How does an antibody grip a surface where greasy side chains sit right beside charged ones? This site, on a Cro/CI family transcriptional regulator, combined nonpolar residues from helices and strands with aspartates, a glutamate, a lysine and an arginine. Covering nonpolar surface generally pays, but stripping water from a charge is costly unless the binder supplies a partner for it.

Target sequence: MDRIPLSDFVSKNGQEETAALFGINQSAISKALSIGRKITVIVHSDGRIEAEEIKPFPSQVNKPREPV

Starting antibody Fv: VH: EVQLVQSGAEVKKPGSSVKVSCKASGYTFNYAVSHWVRQAPGQGLEWIGEIFDVLDKENYNQKFKDRATLTVDKSTSTAYMELSSLRSEDTAVYYCARFFYYPPTGEVEFIWGQGTLVTVSS VL: DIQMTQSPSSVSASVGDRVTITCKASQGINSELAWYQQKPGKSPKLLIYAASNLQSGVPSRFSDSGSGTDFTLTISSLQPEDFATYFCQQLYSSSTTFGGGTKVEIK

Co-folded model of the target and the binder:
């Protein structure tokens, strides 16, 4: 099993191939990179390819702020 | 319906090199991990190394790191293993074994080649 | 490297017998284990991968149990075509390793 950042994976394989591999649009790959999402690609010795993301909890982007 | 066909048997002198090929037919995806494994007569299985199509990265058994080279030609779906500085103890059947990943279903298909006998004798 | 200790090295059995083969990893490998069957003069054949996934076309009499370090392949009722050598392989680390093999012989 090997782990690499999404940015390095895309640099080696390109956005279109990476998108096809994960079954998503190329624009989703481009956006994830541009906004700096912390995504790691996991490549297994049995051929499986998956990804994981570390996100803040709670996500302040998704909550309205209360007035003071 | 994926098949792996390896190159034919080889007889080599000590100190020379051998390059074994492993061609996948009926498969055009670049989502594979190619393993190389050998088996000396009457012995168990010994892992030589792996190469990831999507990473351009090889991992080697430390025993072979200085003598083995794994490559993949994606345009022909062919994996290669080269072993240099051959010795009589390198006499074995050399297998390629390839895991093929199918992203839509998440399924893995694992196929072995037929093996290639490499005989090293003076 | 993660060492795979496979036992027994051989077993004599009769058709219909239940056969168990064990593999012990020198450290945790989660469920990243494969089992192979090999007949003389033939390539190995995958039976089970990721310690629970039966390969398509493999009879249901083959099963795996365990996780972490201790794994068992079971043949619930041995058939004539099951006399072969069996190997485990850990696929967890970047340097994968095989067990030493278990030869299942006719009694």
């Amino acid at each position: 099993m090997d782990r690499i950042p999404l940015s390095d994976f895309v640099s080696k394989n390109g956005q279109e191939e990476t998108a096809a591999l994960f079954g998503i649009n190329q624009s989703a790959i481009s956006k994830a990179l541009s906004i700096g999402r912390k995504i790691t690609v996991i490549v297994h010795s049995d051929g499986r390819i998956e990804a994981e993301e570390i996100k803040p909890f709670p996500s302040q982007v998704n909550k309205p702020r209360e007035p003071v | 319906e994926v098949q792996l066909v390896q190159s034919g048997a080889e007889v080599k002198k000590p100190g020379s090199s051998v390059k074994v090929s492993c061609k996948a037919s009926g498969y055009t995806f670049n989502y594979a991990v190619s393993h190389w494994v050998r088996q000396a007569p009457g012995q168990g299985l010994e892992w030589i190394g792996e190469i990831f199509d999507v990473l351009d990265k090889e991992n080697y058994n430390q025993k072979f790191k200085d003598r083995a080279t794994l490559t993949v030609d994606k345009s022909t779906s062919t994996a290669y293993m080269e072993l240099s500085s051959l010795r009589s103890e390198d006499t074995a059947v050399y297998y390629c074994a390839r895991f093929f990943y199918y992203p839509p279903t998440g399924e893995v298909e694992f196929i072995w080649g037929q093996g290639t006998l490499v005989t090293v004798s003076s | 490297d993660i060492q795979m200790t496979q036992s027994p090295s051989s077993v004599s059995a009769s058709v219909g017998d239940r056969v168990t083969i064990t593999c012990k990893a020198s450290q945790g490998i989660n469920s990243e284990l494969a089992w192979y069957q090999q007949k003389p003069g033939k390539s190995p054949k995958l039976l089970i991968y990721a310690a629970s996934n039966l390969q398509s076309g493999v009879p249901s009499r083959f099963s795996d149990s365990g996780s972490g370090t201790d794994f068992t392949l079971t043949i619930s009722s041995l058939q004539p075509e099951d006399f072969a050598t069996y190997f485990c392989q850990q696929l967890y680390s970047s340097s994968t390793t095989f067990g030493g093999g278990t030869k299942v012989e006719i009694k």

Binder residues are marked HC for the heavy chain or LC for the light chain, and unmarked residues belong to the target. Numbering runs sequentially along each chain and follows no antibody scheme. All structures and all effects of sequence changes were inferred from computed predictions, and none was measured.

The first candidate swapped HC Val54 to Met in CDR-H2, and in the prediction this seemed inconsequential for binding. The valine had rested against the target's Phe9 and Val43, with its backbone hydrogen-bonded to Asn13. Methionine kept Phe9 and the hydrogen bond but reached Ile49 in place of Val43. One nonpolar contact had apparently been traded for a similar one, and despite a few additions elsewhere, the starting design stayed.

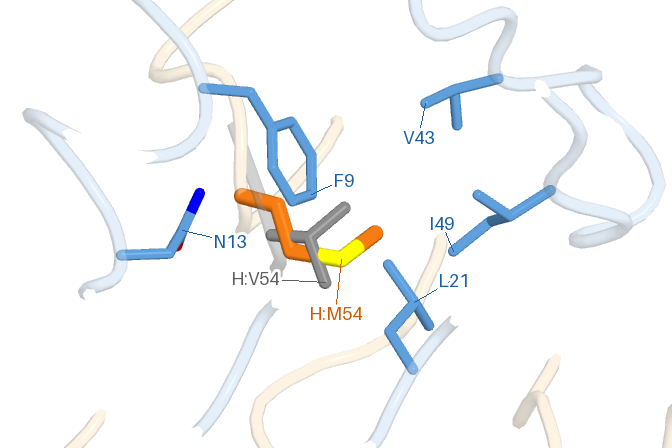
HC Val54 to Met, with the old side chain in gray, the new one in orange, and target residues including Phe9, Val43 and Ile49 in blue. In every panel, a dashed line is a polar contact in that particular model; the text follows the consensus of the predictions, so the two can differ.

When HC Val54 to Met was made together with HC Pro104 to Val, predicted binding went up. The methionine again lay against Phe9 and Ile49, now without the bond to Asn13. Since it had been neutral alone, the gain pointed to HC Val104 in CDR-H3, although neither proline nor valine there touched the target steadily. Removing the proline ring may have let the loop settle differently, and nearby HC Val108 did gain contact with Arg48. Both swaps entered the best design so far.

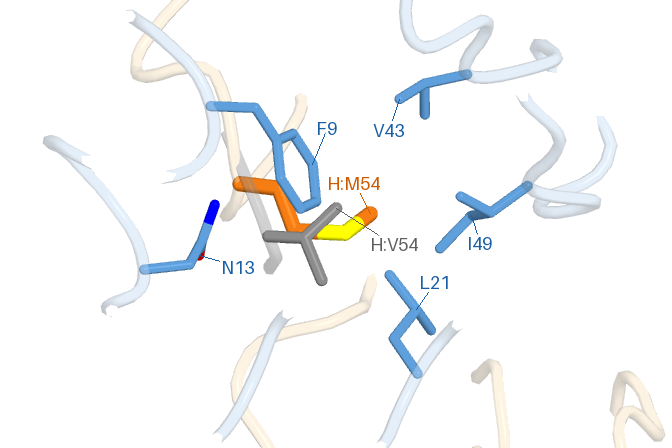
HC Val54 to Met near target Phe9, Asn13, Val43 and Ile49.

For HC Phe52 to Val, HC Phe99 to Leu and LC Ser94 to Gly together, the computed verdict was worsened binding. HC Phe52 in CDR-H2 had covered Asp2 and Val43, HC Phe99 in CDR-H3 had covered Ser45 and Asp46, and LC Ser94 in CDR-L3 had lacked a steady partner. The candidate could not be placed reliably on the target and was dropped. Losing two broad rings was a plausible cause, but no swap was isolated.

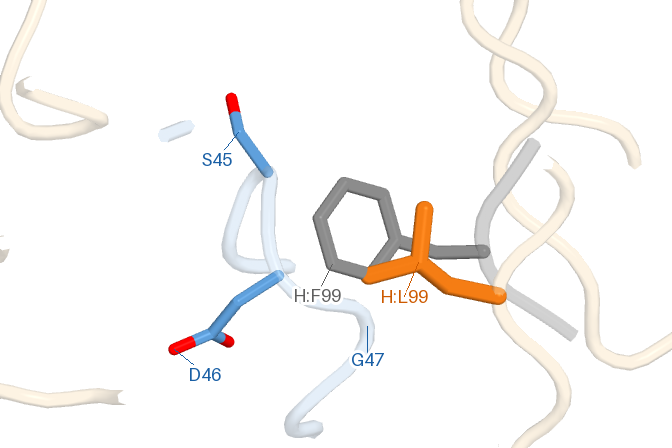
HC Phe99 to Leu beside target Ser45, Asp46 and Gly47.

Under HC Glu50 to Val and HC Tyr101 to Glu, predicted affinity moved downward. HC Glu50 in CDR-H2 had sat near the like charge of Asp2 but had also hydrogen-bonded to Ser45, which valine's side chain cannot do. HC Tyr101 in CDR-H3 had spread over Leu21, Gly47, Arg48 and Ile49. Although a glutamate might pair with the arginine, it probably suited the nonpolar neighbors poorly. No dependable pose emerged to confirm this, and neither swap was kept.

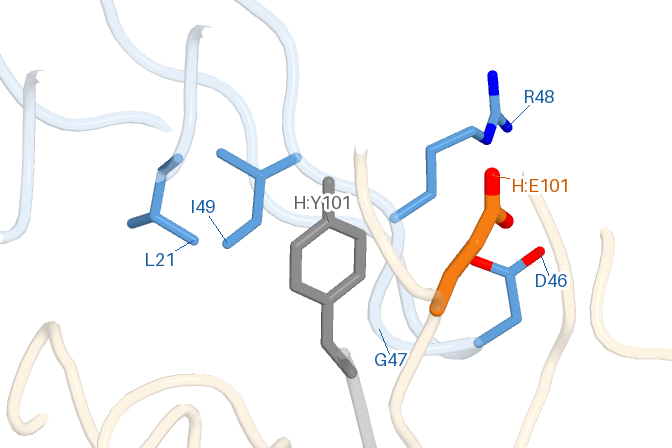
HC Tyr101 to Glu among target Leu21, Gly47, Arg48 and Ile49.

HC Met54 to Trp, placed in the best design so far, seemed to make no difference to modelled binding. The indole kept methionine's contacts with Phe9 and Ile49 and added Asn13 and Val43. Meanwhile HC Phe52 left Asp2, HC Tyr101 left Leu21 and HC Val108 left Arg48. The patch apparently had room for a large ring, but losses elsewhere may have cancelled the benefit. Methionine remained.

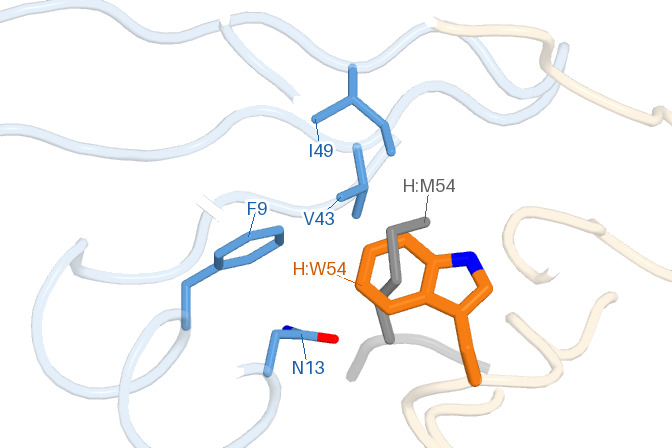
HC Met54 to Trp with target Phe9, Asn13, Val43 and Ile49.

When HC Tyr31 to His, HC Met54 to Asp and LC Leu91 to Ala were combined, predicted binding went down sharply. HC Tyr31 in CDR-H1 had only grazed Glu17, whereas HC Met54 had lain on Phe9 and Ile49, and LC Leu91 in CDR-L3 on Ser45. The candidate had no convincing placement and was discarded. A carboxylate facing a hydrophobic patch was the chief chemical suspect, though the other swaps could have contributed.

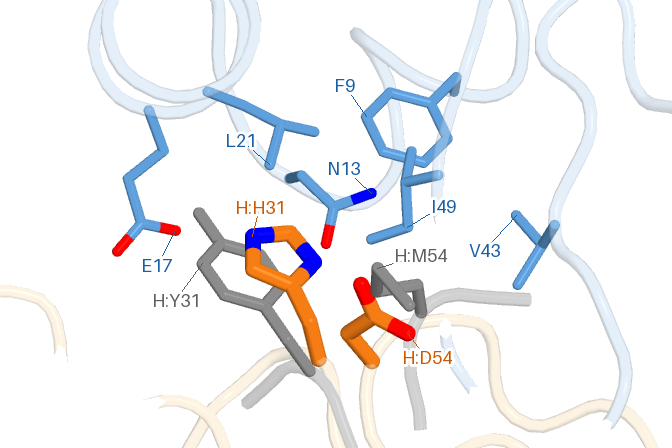
HC Tyr31 to His and HC Met54 to Asp, overlaid on the earlier pose near target Phe9, Glu17 and Ile49.

The computed verdict on HC His35 to Ser, in CDR-H1, was weaker binding. Histidine had leaned on Ser45 and hydrogen-bonded to its backbone. Serine can also form hydrogen bonds, but it was probably too short to span that gap. The binder's position on the target became uncertain, and histidine was retained.

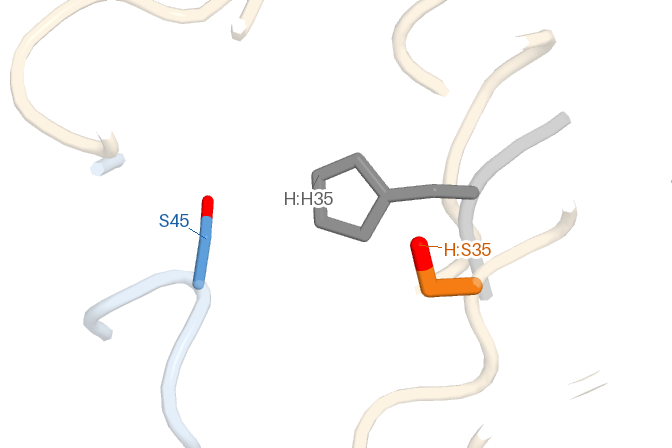
HC His35 to Ser beside target Ser45.

Under HC Met54 to Val, predicted affinity moved upward. Valine held Phe9 and Ile49, added Val43 and restored the backbone bond to Asn13. Elsewhere, LC Tyr92 and LC Ser93 formed backbone hydrogen bonds with Met1, and HC Glu50 no longer crowded Asp2. Valine and methionine had been equivalent in the starting design, so the preference appeared to depend on the surrounding loops. This became the best design so far, differing from the start only by HC Val104.

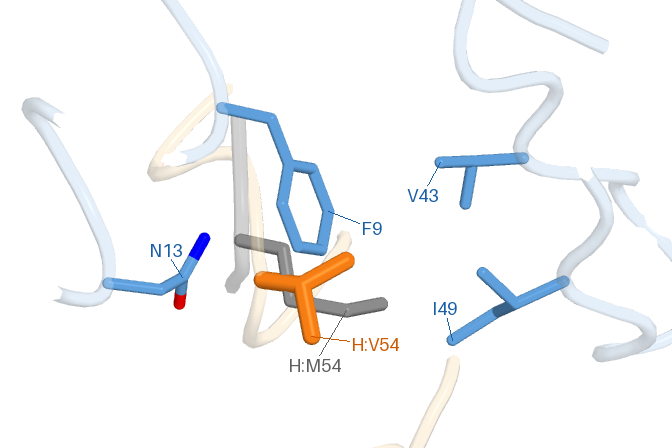
HC Met54 to Val with target Phe9, Asn13, Val43 and Ile49.

LC Glu32 to Tyr, in CDR-L1, seemed strongly unfavorable to modelled binding. Despite lying near Asp46, the glutamate had formed a salt bridge with Arg48, hydrogen-bonded to His44 and touched Met1. With tyrosine, no trustworthy pose was found. In this setting the salt bridge was probably worth more than relief from the neighboring negative charge, and the candidate was set aside.

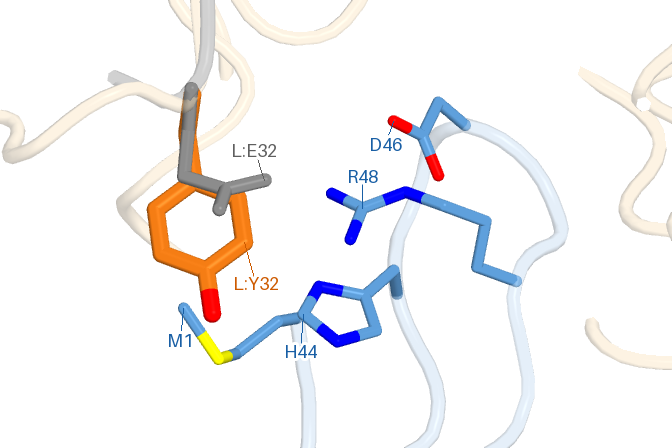
LC Glu32 to Tyr, overlaid on the earlier pose near target Met1, His44, Asp46 and Arg48.

When HC Lys57 to Arg was made in CDR-H2, predicted binding fell steeply. Both side chains lay against Asp2 and formed a salt bridge with it. However, HC Asn59 lost its hydrogen bond to Asp2, and HC Val108 lost Arg48. The broader guanidinium group may have disturbed its neighbors, but the contacts did not explain so large a drop. Lysine stayed.

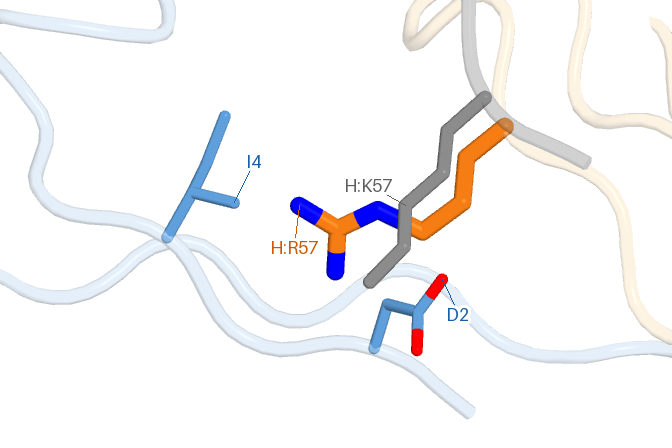
HC Lys57 to Arg beside target Asp2 and Ile4.

For HC Val33 to Leu, HC Val54 to Asp and HC Tyr101 to Ile, the computed verdict was much weaker binding. HC Val33 in CDR-H1 had merely brushed His44, Ser45 and Gly47. HC Val54 had occupied the patch of Phe9, Val43 and Ile49, while HC Tyr101 had stretched from Leu21 to Arg48 and bonded to the backbone of Ile49. The candidate found no reliable placement and was dropped. Burying a charge and losing the tyrosine were both plausible costs, but could not be separated.

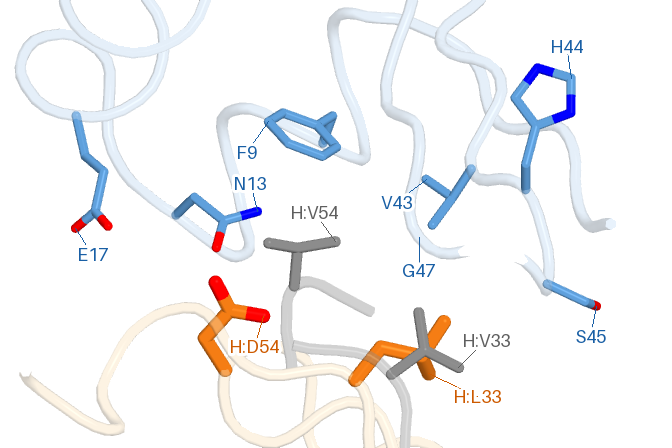
HC Val54 to Asp and HC Val33 to Leu, overlaid on the earlier pose near target Phe9, Val43, His44 and Ser45.

Under HC Tyr31 to Phe, HC Val54 to Met and LC Glu32 to Tyr, predicted affinity rose. HC Tyr31 had touched Glu17 and Leu21 and hydrogen-bonded to the former. Phenylalanine gave up that bond but also reached Phe9, Asn13 and Ile49, perhaps because a ring without a hydroxyl is easier to bury. HC Met54 kept valine's partners. LC Tyr32 lost the salt bridge to Arg48 but still bonded to His44, and it lay against both His44 and Asp46.

The changes spread further. HC Asp56 gained a salt bridge with Lys12 and HC Phe99 reached Gly47 and Arg48, while HC His35 and HC Glu50 released Ser45. Taken singly, HC Met54 and LC Tyr32 had each been poorer in this background, suggesting that HC Phe31 either outweighed them or changed how they fitted. It was never tried alone, so the credit belonged to the combination. All three entered the best design so far.

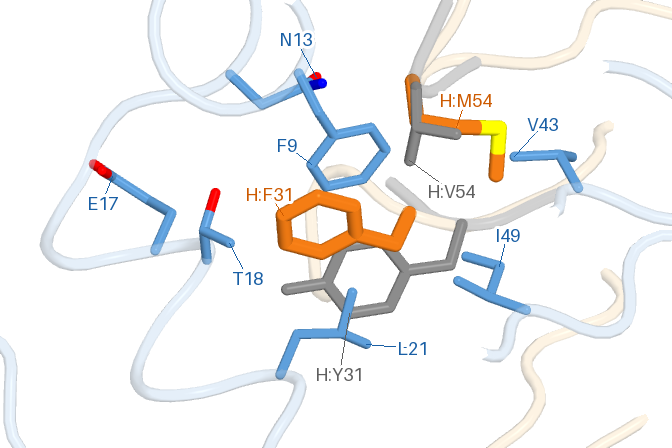
HC Tyr31 to Phe and HC Val54 to Met among target Phe9, Asn13, Glu17, Leu21, Val43 and Ile49.

HC Phe52 to Ile, HC Phe99 to Leu and HC Phe110 to Asn together seemed very unfavorable to modelled binding. HC Phe52 had covered Val43 and Ser45, but isoleucine only skimmed Val43. HC Phe99 had spanned Asp46 through Arg48, but leucine scarcely reached Asp46. Neither residue at HC 110, in CDR-H3, held the target steadily, so any effect there was presumably indirect. HC Phe31 and HC Tyr101 also lost Ile49. The smaller side chains apparently could not replace flat rings, and none was kept.

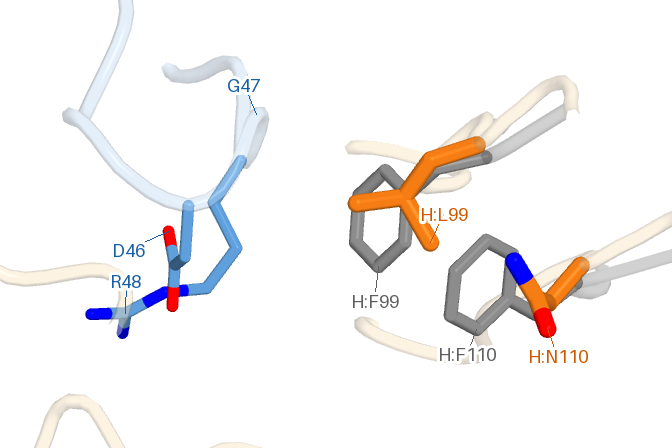
HC Phe99 to Leu and HC Phe110 to Asn with target Asp46, Gly47 and Arg48.

When HC Pro103 to Val was made in CDR-H3, predicted binding went down. Valine met the same Leu21, Phe22 and Ile49 as proline had. The losses lay elsewhere, as HC Phe100 left Leu21, HC Val104 left Phe22 and LC Tyr32 stopped leaning on His44. This proline may have held the loop in a useful shape, unlike the one formerly beside it, and it was retained.

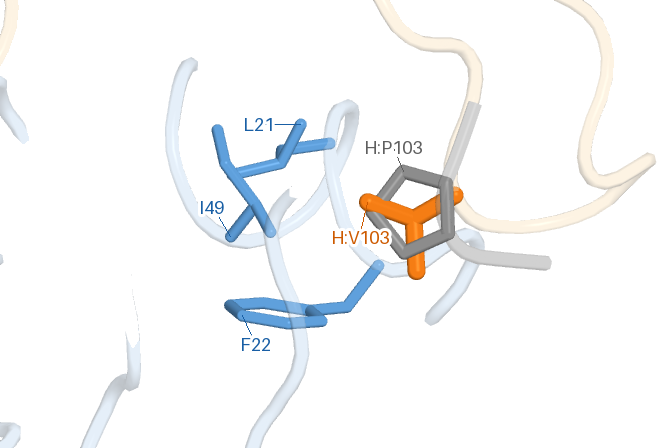
HC Pro103 to Val against target Leu21, Phe22 and Ile49.

The computed verdict on HC Phe52 to Ile with LC Tyr32 to Ala was greatly worsened binding. Isoleucine only grazed Asp2 and Val43, where the ring had covered Val43 and Ser45, and alanine kept none of tyrosine's hold on His44 and Asp46. The binder shifted. HC His35 and HC Glu50 regained their bonds to Ser45, but HC Phe99 lost Gly47 and Arg48, and HC Pro103 lost Phe22. The two rings had plausibly helped brace the previous pose, and both stayed.

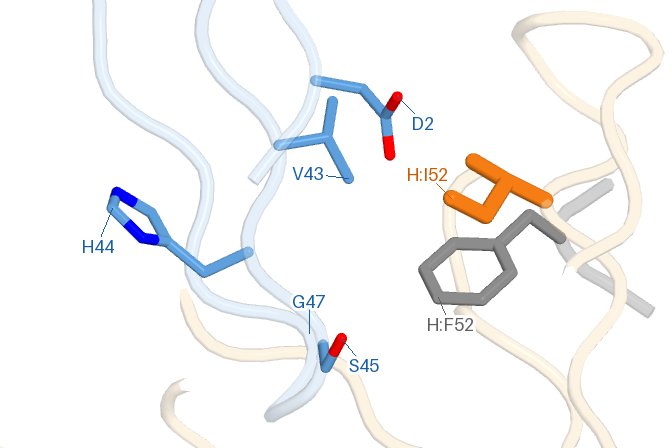
HC Phe52 to Ile near target Asp2, Val43, His44 and Ser45.

Under HC Tyr101 to Asp, LC Ala50 to Trp and LC Tyr92 to Ser, predicted affinity moved far downward. HC Tyr101 had rested on Arg48 and Ile49, LC Ala50 in CDR-L2 had touched Arg48, and LC Tyr92 in CDR-L3 had bonded through its backbone to Ser45. A short, charged aspartate probably covered Ile49 poorly, and tryptophan may have been too bulky for the space beside Arg48. The candidate yielded no credible pose, so the contacts could not show which swap mattered most, and none was carried forward.

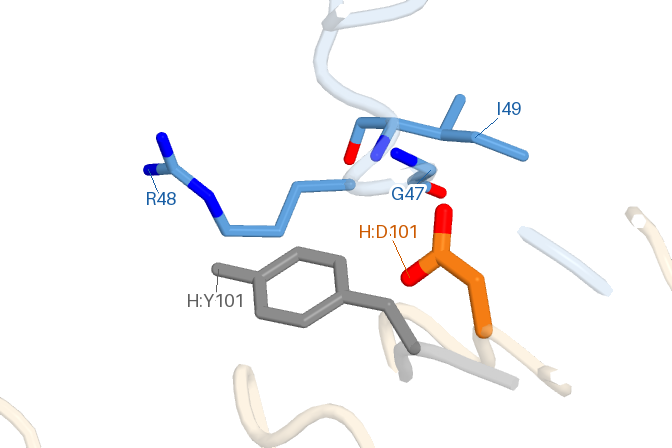
HC Tyr101 to Asp, overlaid on the earlier pose near target Gly47, Arg48 and Ile49.

The best design overall therefore carried HC Tyr31 to Phe, HC Val54 to Met, HC Pro104 to Val and LC Glu32 to Tyr. It was predicted to bind far better than the start, although confidence in its modelled interface was only moderate.

Final sequence: VH: EVQLVQSGAEVKKPGSSVKVSCKASGYTFNFAVSHWVRQAPGQGLEWIGEIFDMLDKENYNQKFKDRATLTVDKSTSTAYMELSSLRSEDTAVYYCARFFYYPVTGEVEFIWGQGTLVTVSS VL: DIQMTQSPSSVSASVGDRVTITCKASQGINSYLAWYQQKPGKSPKLLIYAASNLQSGVPSRFSDSGSGTDFTLTISSLQPEDFATYFCQQLYSSSTTFGGGTKVEIK

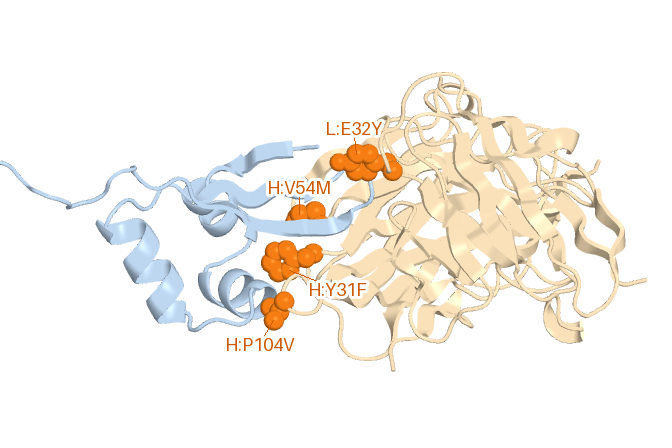
The final complex, with the target in pale blue, the binder in pale orange and the side chains that differ from the start as orange spheres.

Against this target, the predictions favored nonpolar cover over Phe9, Leu21, Phe22, Val43 and Ile49. That meant phenylalanine at HC 31, proline at HC 103, valine at HC 104 and a hydrophobic residue at HC 54, where the choice between valine and methionine depended on context. Along the stretch from Val43 to Ile49, they favored aromatic rings at HC 52, HC 99 and HC 101, though that evidence came from combined swaps. Charges fitted where they had partners, with HC Lys57 facing Asp2 and HC Asp56 facing Lys12. Tyrosine at LC 32 was favored only alongside HC Phe31 and HC Met54, and without them a glutamate paired with Arg48 did much better.

The predictions disfavored candidates that put an acid at HC 54 or HC 101 or traded the central rings for smaller side chains. They also disfavored shortening HC His35 while it held Ser45, replacing HC Pro103 with valine, and even exchanging HC Lys57 for arginine.